Mutations in a minibinder against mouse Glyatl3

The target is glycine-N-acyltransferase-like protein 3 (Glyatl3) from Mus musculus.

Target sequence: MLVLKCSTKLFILENMLKSHFPESLKVYGAVMNINRGNPFQKEVVLDSWPNFKVIITRREREAETDNLDHYTNAYAVFYKDIRAYQQLLEEHDVINWDQVFQIQGLQSELYAASKAVAKARLLDLDINLASFKAVHFSPVSSVPDHSFLTGPTPRLTYLSVSDADLLNRTWSRGGNQQCLRYLANLIACFPSVCVRDEKGNPVSWGITDQFATMCHGYTLPDHRRKGYSRLVALTLARKLQSRGFPSQGNVLDDNLASINLLKSVQAEFLPCRFHRLILTPAAFSRQAHL

Starting minibinder sequence: SEPIEVYVVLTEPDGRETEYISEVSPEMSVREVLEFIAEMFGLDPSKFRLTFDGEPLPLDQPLSDLGIEPGATLRIELKE

Predicted structure:
């Protein structure tokens, strides 16, 4: 087990990860943010250097201040060898198992291997898997064409931290205090785009997470069919691309509105899926029921 | 200070114009406003300029010194 601290080696690693796209994209996004001020207080764990078989990005232990905040306490994983992944997690203290947390990655064996590690460590966990289509925006034209806009002249800007409450209330997996703080931190740390109404309230938006993934795209029902979601998506993708970030996204198979939006902007569906594991210790589940 | 709303017009290479409303601070320099708008649209600010009433705006002056009031139209254009 190696925690990679050297800034020169972390920059080299960022470039090495590009040769492993798309599977390395979550780890790549985390490493880019680590190398650009590290606003989410993350670190890189490897099995070896420079000839690694496994990379895991994690929160620094000092930053893990809420055992229920699985949104923030998320691990991104890339492996060249699934057995090396299992061995690293079995033999070393890589993961803090005494919390609710996520494991994320773009490789199909991640769920089964992580479950096997939990079993080998005799952990009593509930593991919830979600699987998503993975997408990448093609280079956005330097010549914007906004002829699809049919509403009033848009008030295009970015979100402020105070807008996190609205995002928390409108997200199906949100509505709790951990999610509110998480969304506030994403808005504070990473690029966003929104359209505001005349009163200054957000009516359409998109944000970026700690893995440089475009997420939480939403348009209020009364403001739909004005082209705002397409404007937000293209503008955020252009903003990320101008900063050298991959403009990547994830979408559930049953989210037809988002899939149709992505097709309308000619986003590229990748030949892999995004896997998100939420891991809940049994002790935490029994406490929540009391 | 109190932010103001301005119209921002982006001219495409084919001459088509697209209009937006942007909120800016009167104390922002033209350089800061240009960088803010360019970042919002993913444009390279070194390739663009801001104009007002057909005249290029001086980069190191605040908007308040240039007679730019709420509802003013600023144009973001490629440099020649």
């Amino acid at each position: 087990m190696l925690v990679l601290k050297c800034s020169t080696k972390l920059f080299i690693l960022e470039n090495m990860l590009k040769s492993h796209f798309p599977e390395s994209l979550k780890v790549y996004g985390a490493v880019m943010n680590i190398n650009r001020g590290n606003p989410f207080q993350k670190e890189v764990v490897l099995d070896s250097w420079p000839n690694f078989k496994v990379i895991i990005t994690r929160r620094e232990r000092e930053a893990e201040t809420d055992n229920l905040d699985h949104y923030t306490n998320a691990y991104a994983v890339f492996y060249k060898d699934i057995r090396a992944y299992q061995q690293l997690l079995e033999e070393h203290d890589v993961i803090n198992w005494d919390q609710v947390f996520q494991i994320q990655g773009l490789q199909s064996e991640l769920y089964a291997a992580s479950k096997a590690v939990a079993k080998a460590r005799l952990l009593d966990l509930d593991i919830n898997l979600a699987s998503f289509k993975a997408v990448h925006f093609s280079p956005v034209s330097s010549v914007p064409d906004h002829s699809f806009l049919t509403g009033p002249t848009p008030r295009l800007t970015y979100l402020s931290v105070s807008d996190a409450d609205l995002l928390n209330r409108t997200w199906s997996r949100g509505g709790n205090q951990q999610c509110l703080r998480y969304l506030a931190n994403l808005i504070a740390c990473f690029p966003s785009v929104c359209v505001r109404d005349e009163k200054g309230n957000p009516v359409s938006w998109g944000i970026t997470d700690q893995f440089a993934t475009m997420c939480h795209g939403y348009t209020l029902p009364d403001h739909r069919r004005k082209g705002y979601s397409r404007l937000v998506a293209l503008t955020l993708a252009r903003k990320l691309q101008s900063r050298g970030f991959p403009s990547q996204g994830n979408v559930l198979d049953d989210n037809l509105a988002s899939i149709n939006l992505l097709k309308s902007v000619q986003a590229e569906f990748l030949p892999c899926r995004f896997h998100r594991l939420i891991l809940t210790p049994a002790a935490f589940s029994r406490q929540a029921h009391l | 200070s109190e932010p103001i709303e301005v119209y921002v017009v982006l001219t495409e290479p084919d001459g088509r114009e697209t209009e937006y409303i942007s909120e800016v601070s009167p104390e922002m320099s033209v350089r800061e406003v240009l960088e803010f708008i360019a970042e919002m649209f993913g444009l390279d600010p070194s390739k663009f300029r801001l104009t007002f009433d057909g005249e290029p705006l001086p980069l190191d002056q605040p908007l308040s010194d240039l007679g730019i009031e709420p509802g003013a139209t600023l144009r973001i254009e490629l440099k020649e």

Every structure and effect described here comes from a computed prediction of the interface, not from measurement.

The first mutant puts lysine in place of Ser22, on the second strand of the starting design, which serves as the initial template. The modelled interface deteriorates. Serine has no consistent contact with the target, and with lysine the binder can no longer be placed reliably. Since serine has little to lose, the long, charged side chain is probably itself unwelcome.

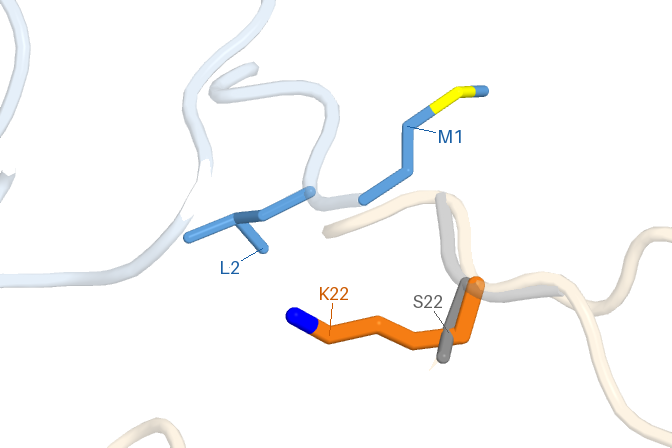
Lysine in place of Ser22, with the old binder overlaid on the new pose, the old side chain gray, the new one orange, and target Met1 and Leu2 blue. These views use one predicted model apiece and draw its polar contacts as dashes; the discussion ignores those that don't recur across predictions.

With tyrosine in place of Ser22, the prediction is about level, and the template stays. The ring only grazes target Leu156. The binder shifts, so that its Leu10 moves from target Pro144 to Val143 and its Thr18 from target His146 to Asp145. Its Glu12 leaves the like charge of target Asp145 and hydrogen-bonds to the backbone of Val143. These exchanges appear to cancel out.

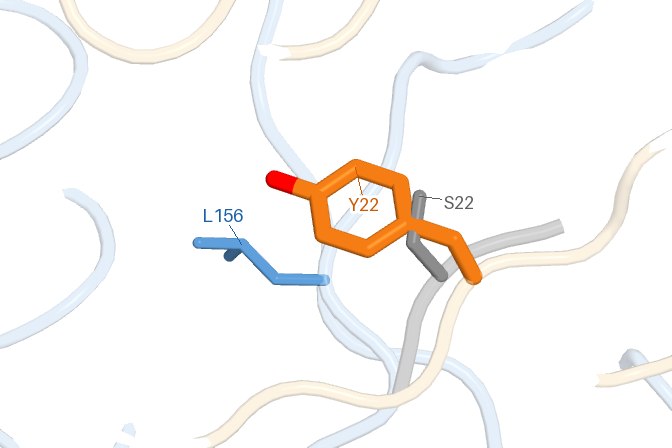
Tyrosine in place of Ser22, shown with target Leu156.

Tryptophan in place of Glu5, on the binder's first strand, comes out behind in the prediction. Glutamate forms a salt bridge with target Arg155, whereas the mutant has no dependable docking position. A bulky, neutral ring presumably cannot stand in for that charge pairing, and Glu5 is kept.

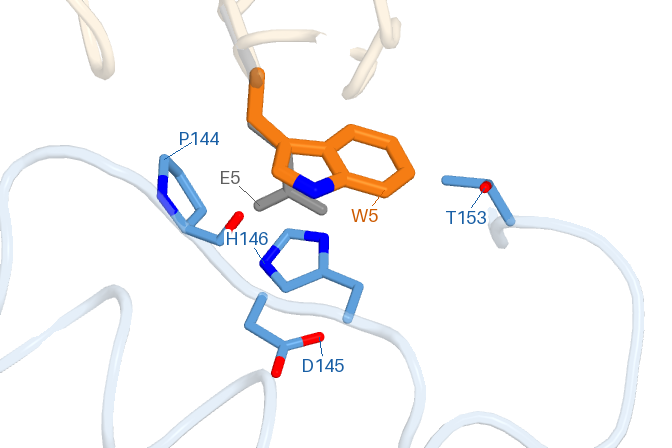
Tryptophan in place of Glu5, with the old binder overlaid on the new pose and target Pro144, Asp145, His146 and Thr153 drawn.

Next comes phenylalanine in place of Ser22, and the modelled interface improves greatly. Where serine had no steady partner, the ring rests against target Leu156. The binder also shifts, bringing its Tyr7 against target Thr153 and its Tyr20 against target Leu231, while its Leu10 leaves target Pro144 and its Glu12 moves away from target Asp145. Covering leucine with a nonpolar ring is a likely source of the gain. Tyrosine brought no such benefit, which suggests that its hydroxyl keeps the ring from settling in the same way. The Phe22 mutant becomes the template.

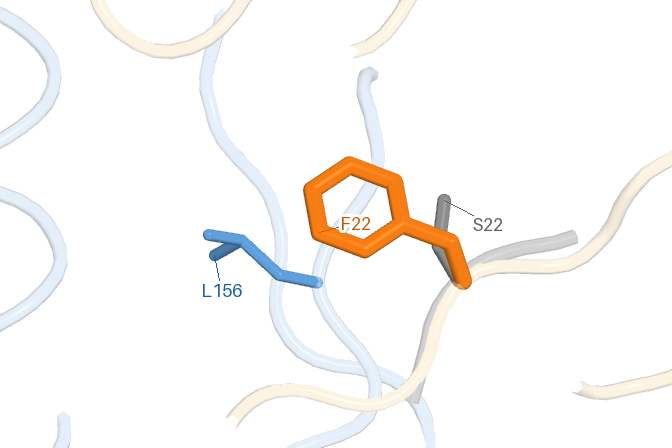
Phenylalanine in place of Ser22, shown with target Leu156.

On the binder's first helix, leucine in place of Met40 comes out behind this template. Methionine lies against target Leu156, Thr157, Tyr158, Val193 and Thr235, of which leucine keeps only Leu156 and Thr157. The shorter, branched side chain seems unable to span the patch. Binder Tyr7 also loses target Thr153, and new contacts from binder Glu12 to target Pro144, and from binder Glu17 and Thr18 to target His146, do not compensate. The mutation is dropped.

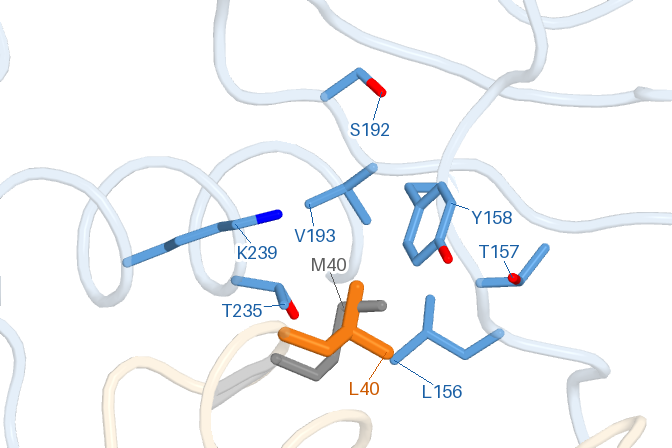
Leucine in place of Met40, shown with target Leu156, Thr157, Tyr158, Ser192, Val193, Thr235 and Lys239.

Leucine in place of Phe36, on the same helix, leaves the prediction essentially unchanged. Phenylalanine leans on target Tyr158, while leucine makes no lasting contact. Elsewhere, binder Glu12 gains a hydrogen bond to the backbone of target His146 but also comes up against the like-charged Asp145. Either the ring's contact matters little or these changes offset its loss. The template keeps Phe36.

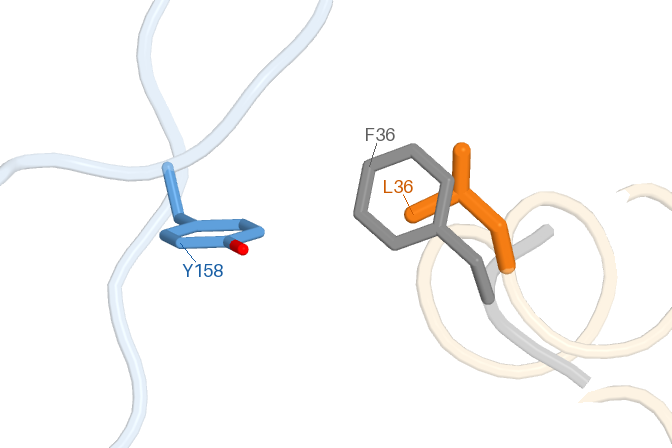
Leucine in place of Phe36, shown with target Tyr158.

With isoleucine in place of Tyr20, on the second strand, the modelled interface deteriorates. The local contacts do not explain this, since isoleucine retains tyrosine's target partners, Pro154, Leu156 and Leu231, and adds His146. The cost may lie elsewhere: binder Tyr7 loses target Thr153, and binder Phe41 trades target Leu156 for Pro144, although binder Leu43 does gain target Ser142. Tyr20 stays.

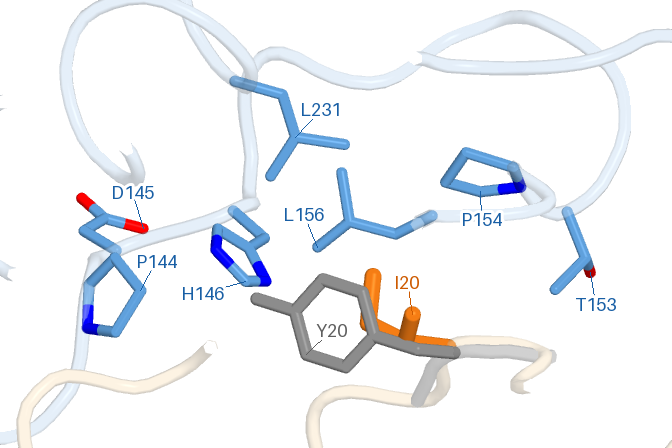
Isoleucine in place of Tyr20, shown with target Pro144, Asp145, His146, Thr153, Pro154, Leu156 and Leu231.

Phenylalanine in place of Met40 comes out ahead in the prediction. Like methionine, it touches target Leu156, Thr157, Tyr158, Val193 and Thr235, and the residue adds a backbone hydrogen bond to target Lys239. A broad, rigid ring plausibly fills this largely nonpolar patch better than flexible methionine does, while offering the reach that leucine lacked. The template now carries Phe22 and Phe40.

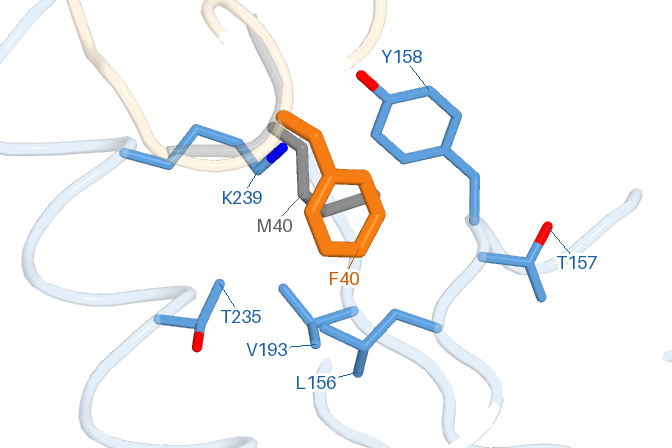
Phenylalanine in place of Met40, shown with target Leu156, Thr157, Tyr158, Val193, Thr235 and Lys239.

The next mutant has lysine in place of Glu5, and it falls far behind. Glutamate both lies along target Arg155 and forms a salt bridge with it; with lysine, the prediction finds no convincing arrangement of the complex. Repulsion between positive charges is a likely cause. Together with the tryptophan result, this argues for a negative charge here, and the template retains it.

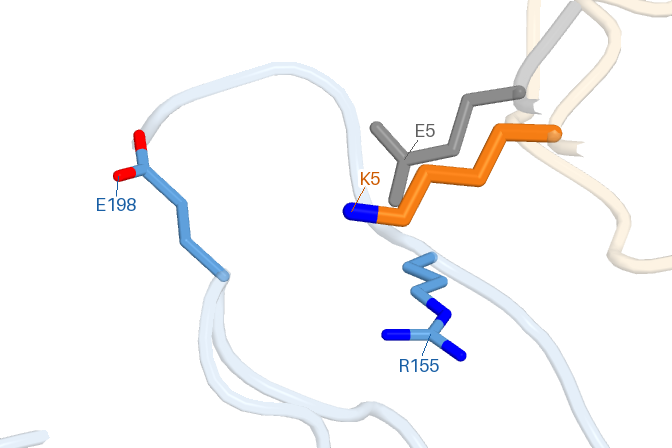
Lysine in place of Glu5, shown with target Arg155 and Glu198.

With asparagine in place of Phe40, the modelled interface deteriorates sharply. The ring had covered the target patch around Leu156, Tyr158 and Val193, and without it the binder's placement becomes uncertain. Asparagine is probably too small and too polar for that surface, in keeping with the order of leucine, methionine and phenylalanine at this position. Phe40 remains.

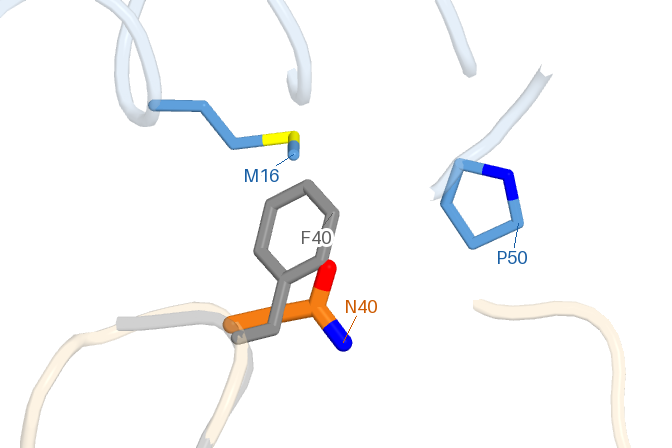
Asparagine in place of Phe40, with the old binder overlaid on the new pose and target Met16 and Pro50 drawn.

Valine in place of Glu12, on the first strand, improves the modelled interface. The template's glutamate rests on target His146, whereas valine rests on Asp145; binder Tyr20 meanwhile gives up target Pro154. In several earlier models Glu12 sits close to the negative charge of that aspartate, so a small, neutral side chain may let the strand lie against this target loop without repulsion. Val12 joins Phe22 and Phe40 in the template.

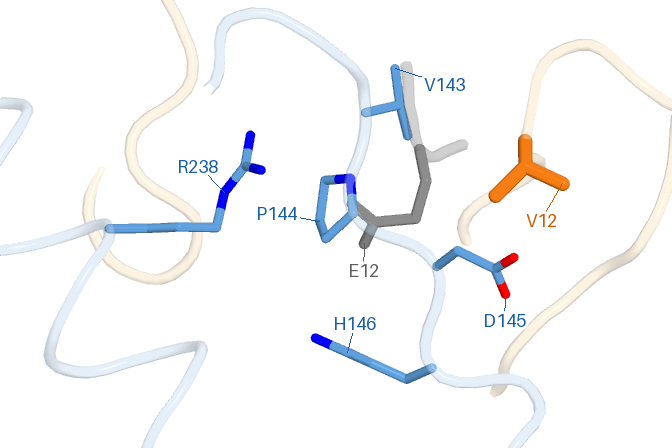
Valine in place of Glu12, shown with target Val143, Pro144, Asp145, His146 and Arg238.

In a binder loop, phenylalanine in place of Leu43 makes no appreciable difference to the prediction. Leucine only brushes target Val143, Pro144 and Arg238, while the ring settles against Pro144. A backbone hydrogen bond appears between binder Glu39 and target Lys239, but another disappears between binder Phe41 and target Arg238. The trade seems even, and the template keeps Leu43.

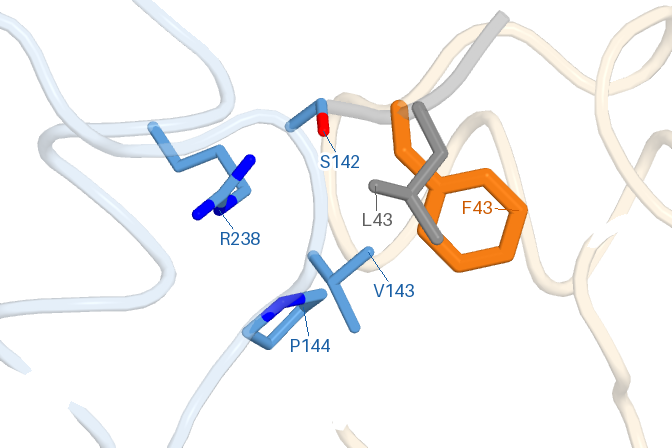
Phenylalanine in place of Leu43, shown with target Ser142, Val143, Pro144 and Arg238.

Tyrosine in place of Ile21, on the second strand, comes out far behind. Isoleucine nestles against target Thr153 and Arg155, and its backbone hydrogen-bonds to the backbone of target Pro154 and Leu156. The mutant yields no trustworthy model of the complex and is set aside. Tyrosine could in principle make the same backbone bonds, so the likelier trouble is a ring too large to let the chains come together.

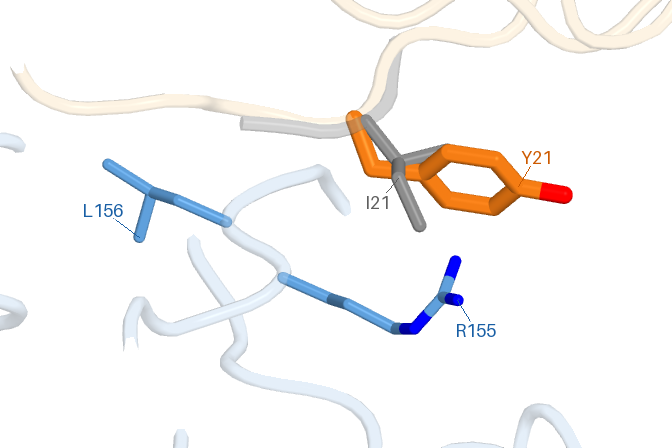
Tyrosine in place of Ile21, with the old binder overlaid on the new pose and target Arg155 and Leu156 drawn.

With glutamate in place of Leu10, on the first strand, the modelled interface deteriorates severely. In the template, leucine sits against target Val143 and Pro144, but the mutant cannot be positioned with any certainty. A carboxylate presumably suits those nonpolar residues poorly, especially with target Asp145 next along the loop. Leu10 is retained.

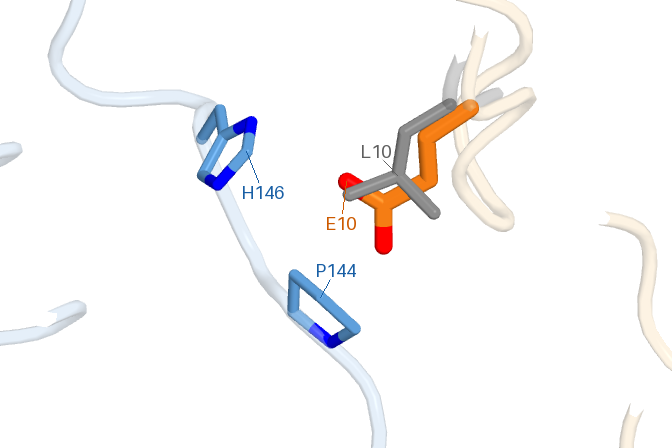
Glutamate in place of Leu10, with the old binder overlaid on the new pose and target Pro144 and His146 drawn.

The best design of the series has valine in place of Glu12 and phenylalanine in place of both Ser22 and Met40. It comes out far ahead of the starting design, with a confidently predicted interface.

Final sequence: SEPIEVYVVLTVPDGRETEYIFEVSPEMSVREVLEFIAEFFGLDPSKFRLTFDGEPLPLDQPLSDLGIEPGATLRIELKE

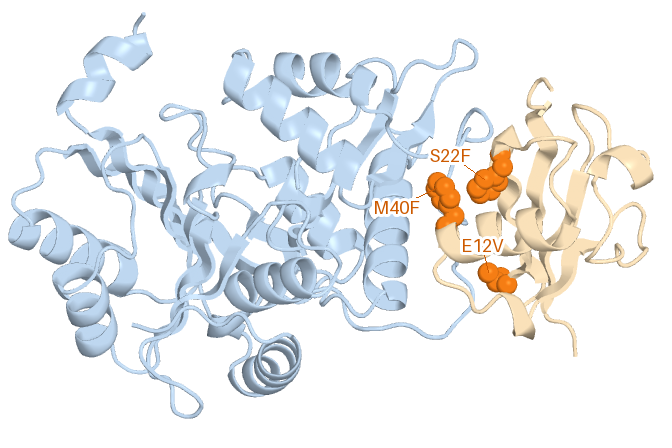
The whole final complex, with the target pale blue, the binder pale orange and the side chains that differ from the start as orange spheres.

Against this target, the predictions favor a binder whose second strand pairs with the backbone of target Pro154 and Leu156, using a compact, branched side chain such as Ile21. They favor large nonpolar rings at binder positions 22 and 40, the first covering target Leu156 and the second extending from it to Tyr158, Val193 and Thr235. On the binder's first strand, they favor an acidic Glu5 opposite target Arg155, a hydrophobic Leu10 against target Val143 and Pro144, and a neutral Val12 beside target Asp145. Tyrosine is preferred to isoleucine at binder position 20, while positions 36 and 43 accept leucine or phenylalanine about equally.

For predicted binding, the binder changes to avoid are removing or reversing the charge at position 5, introducing glutamate at 10 or lysine at 22, putting a bulky ring at 21, and using a shorter or polar side chain at 40.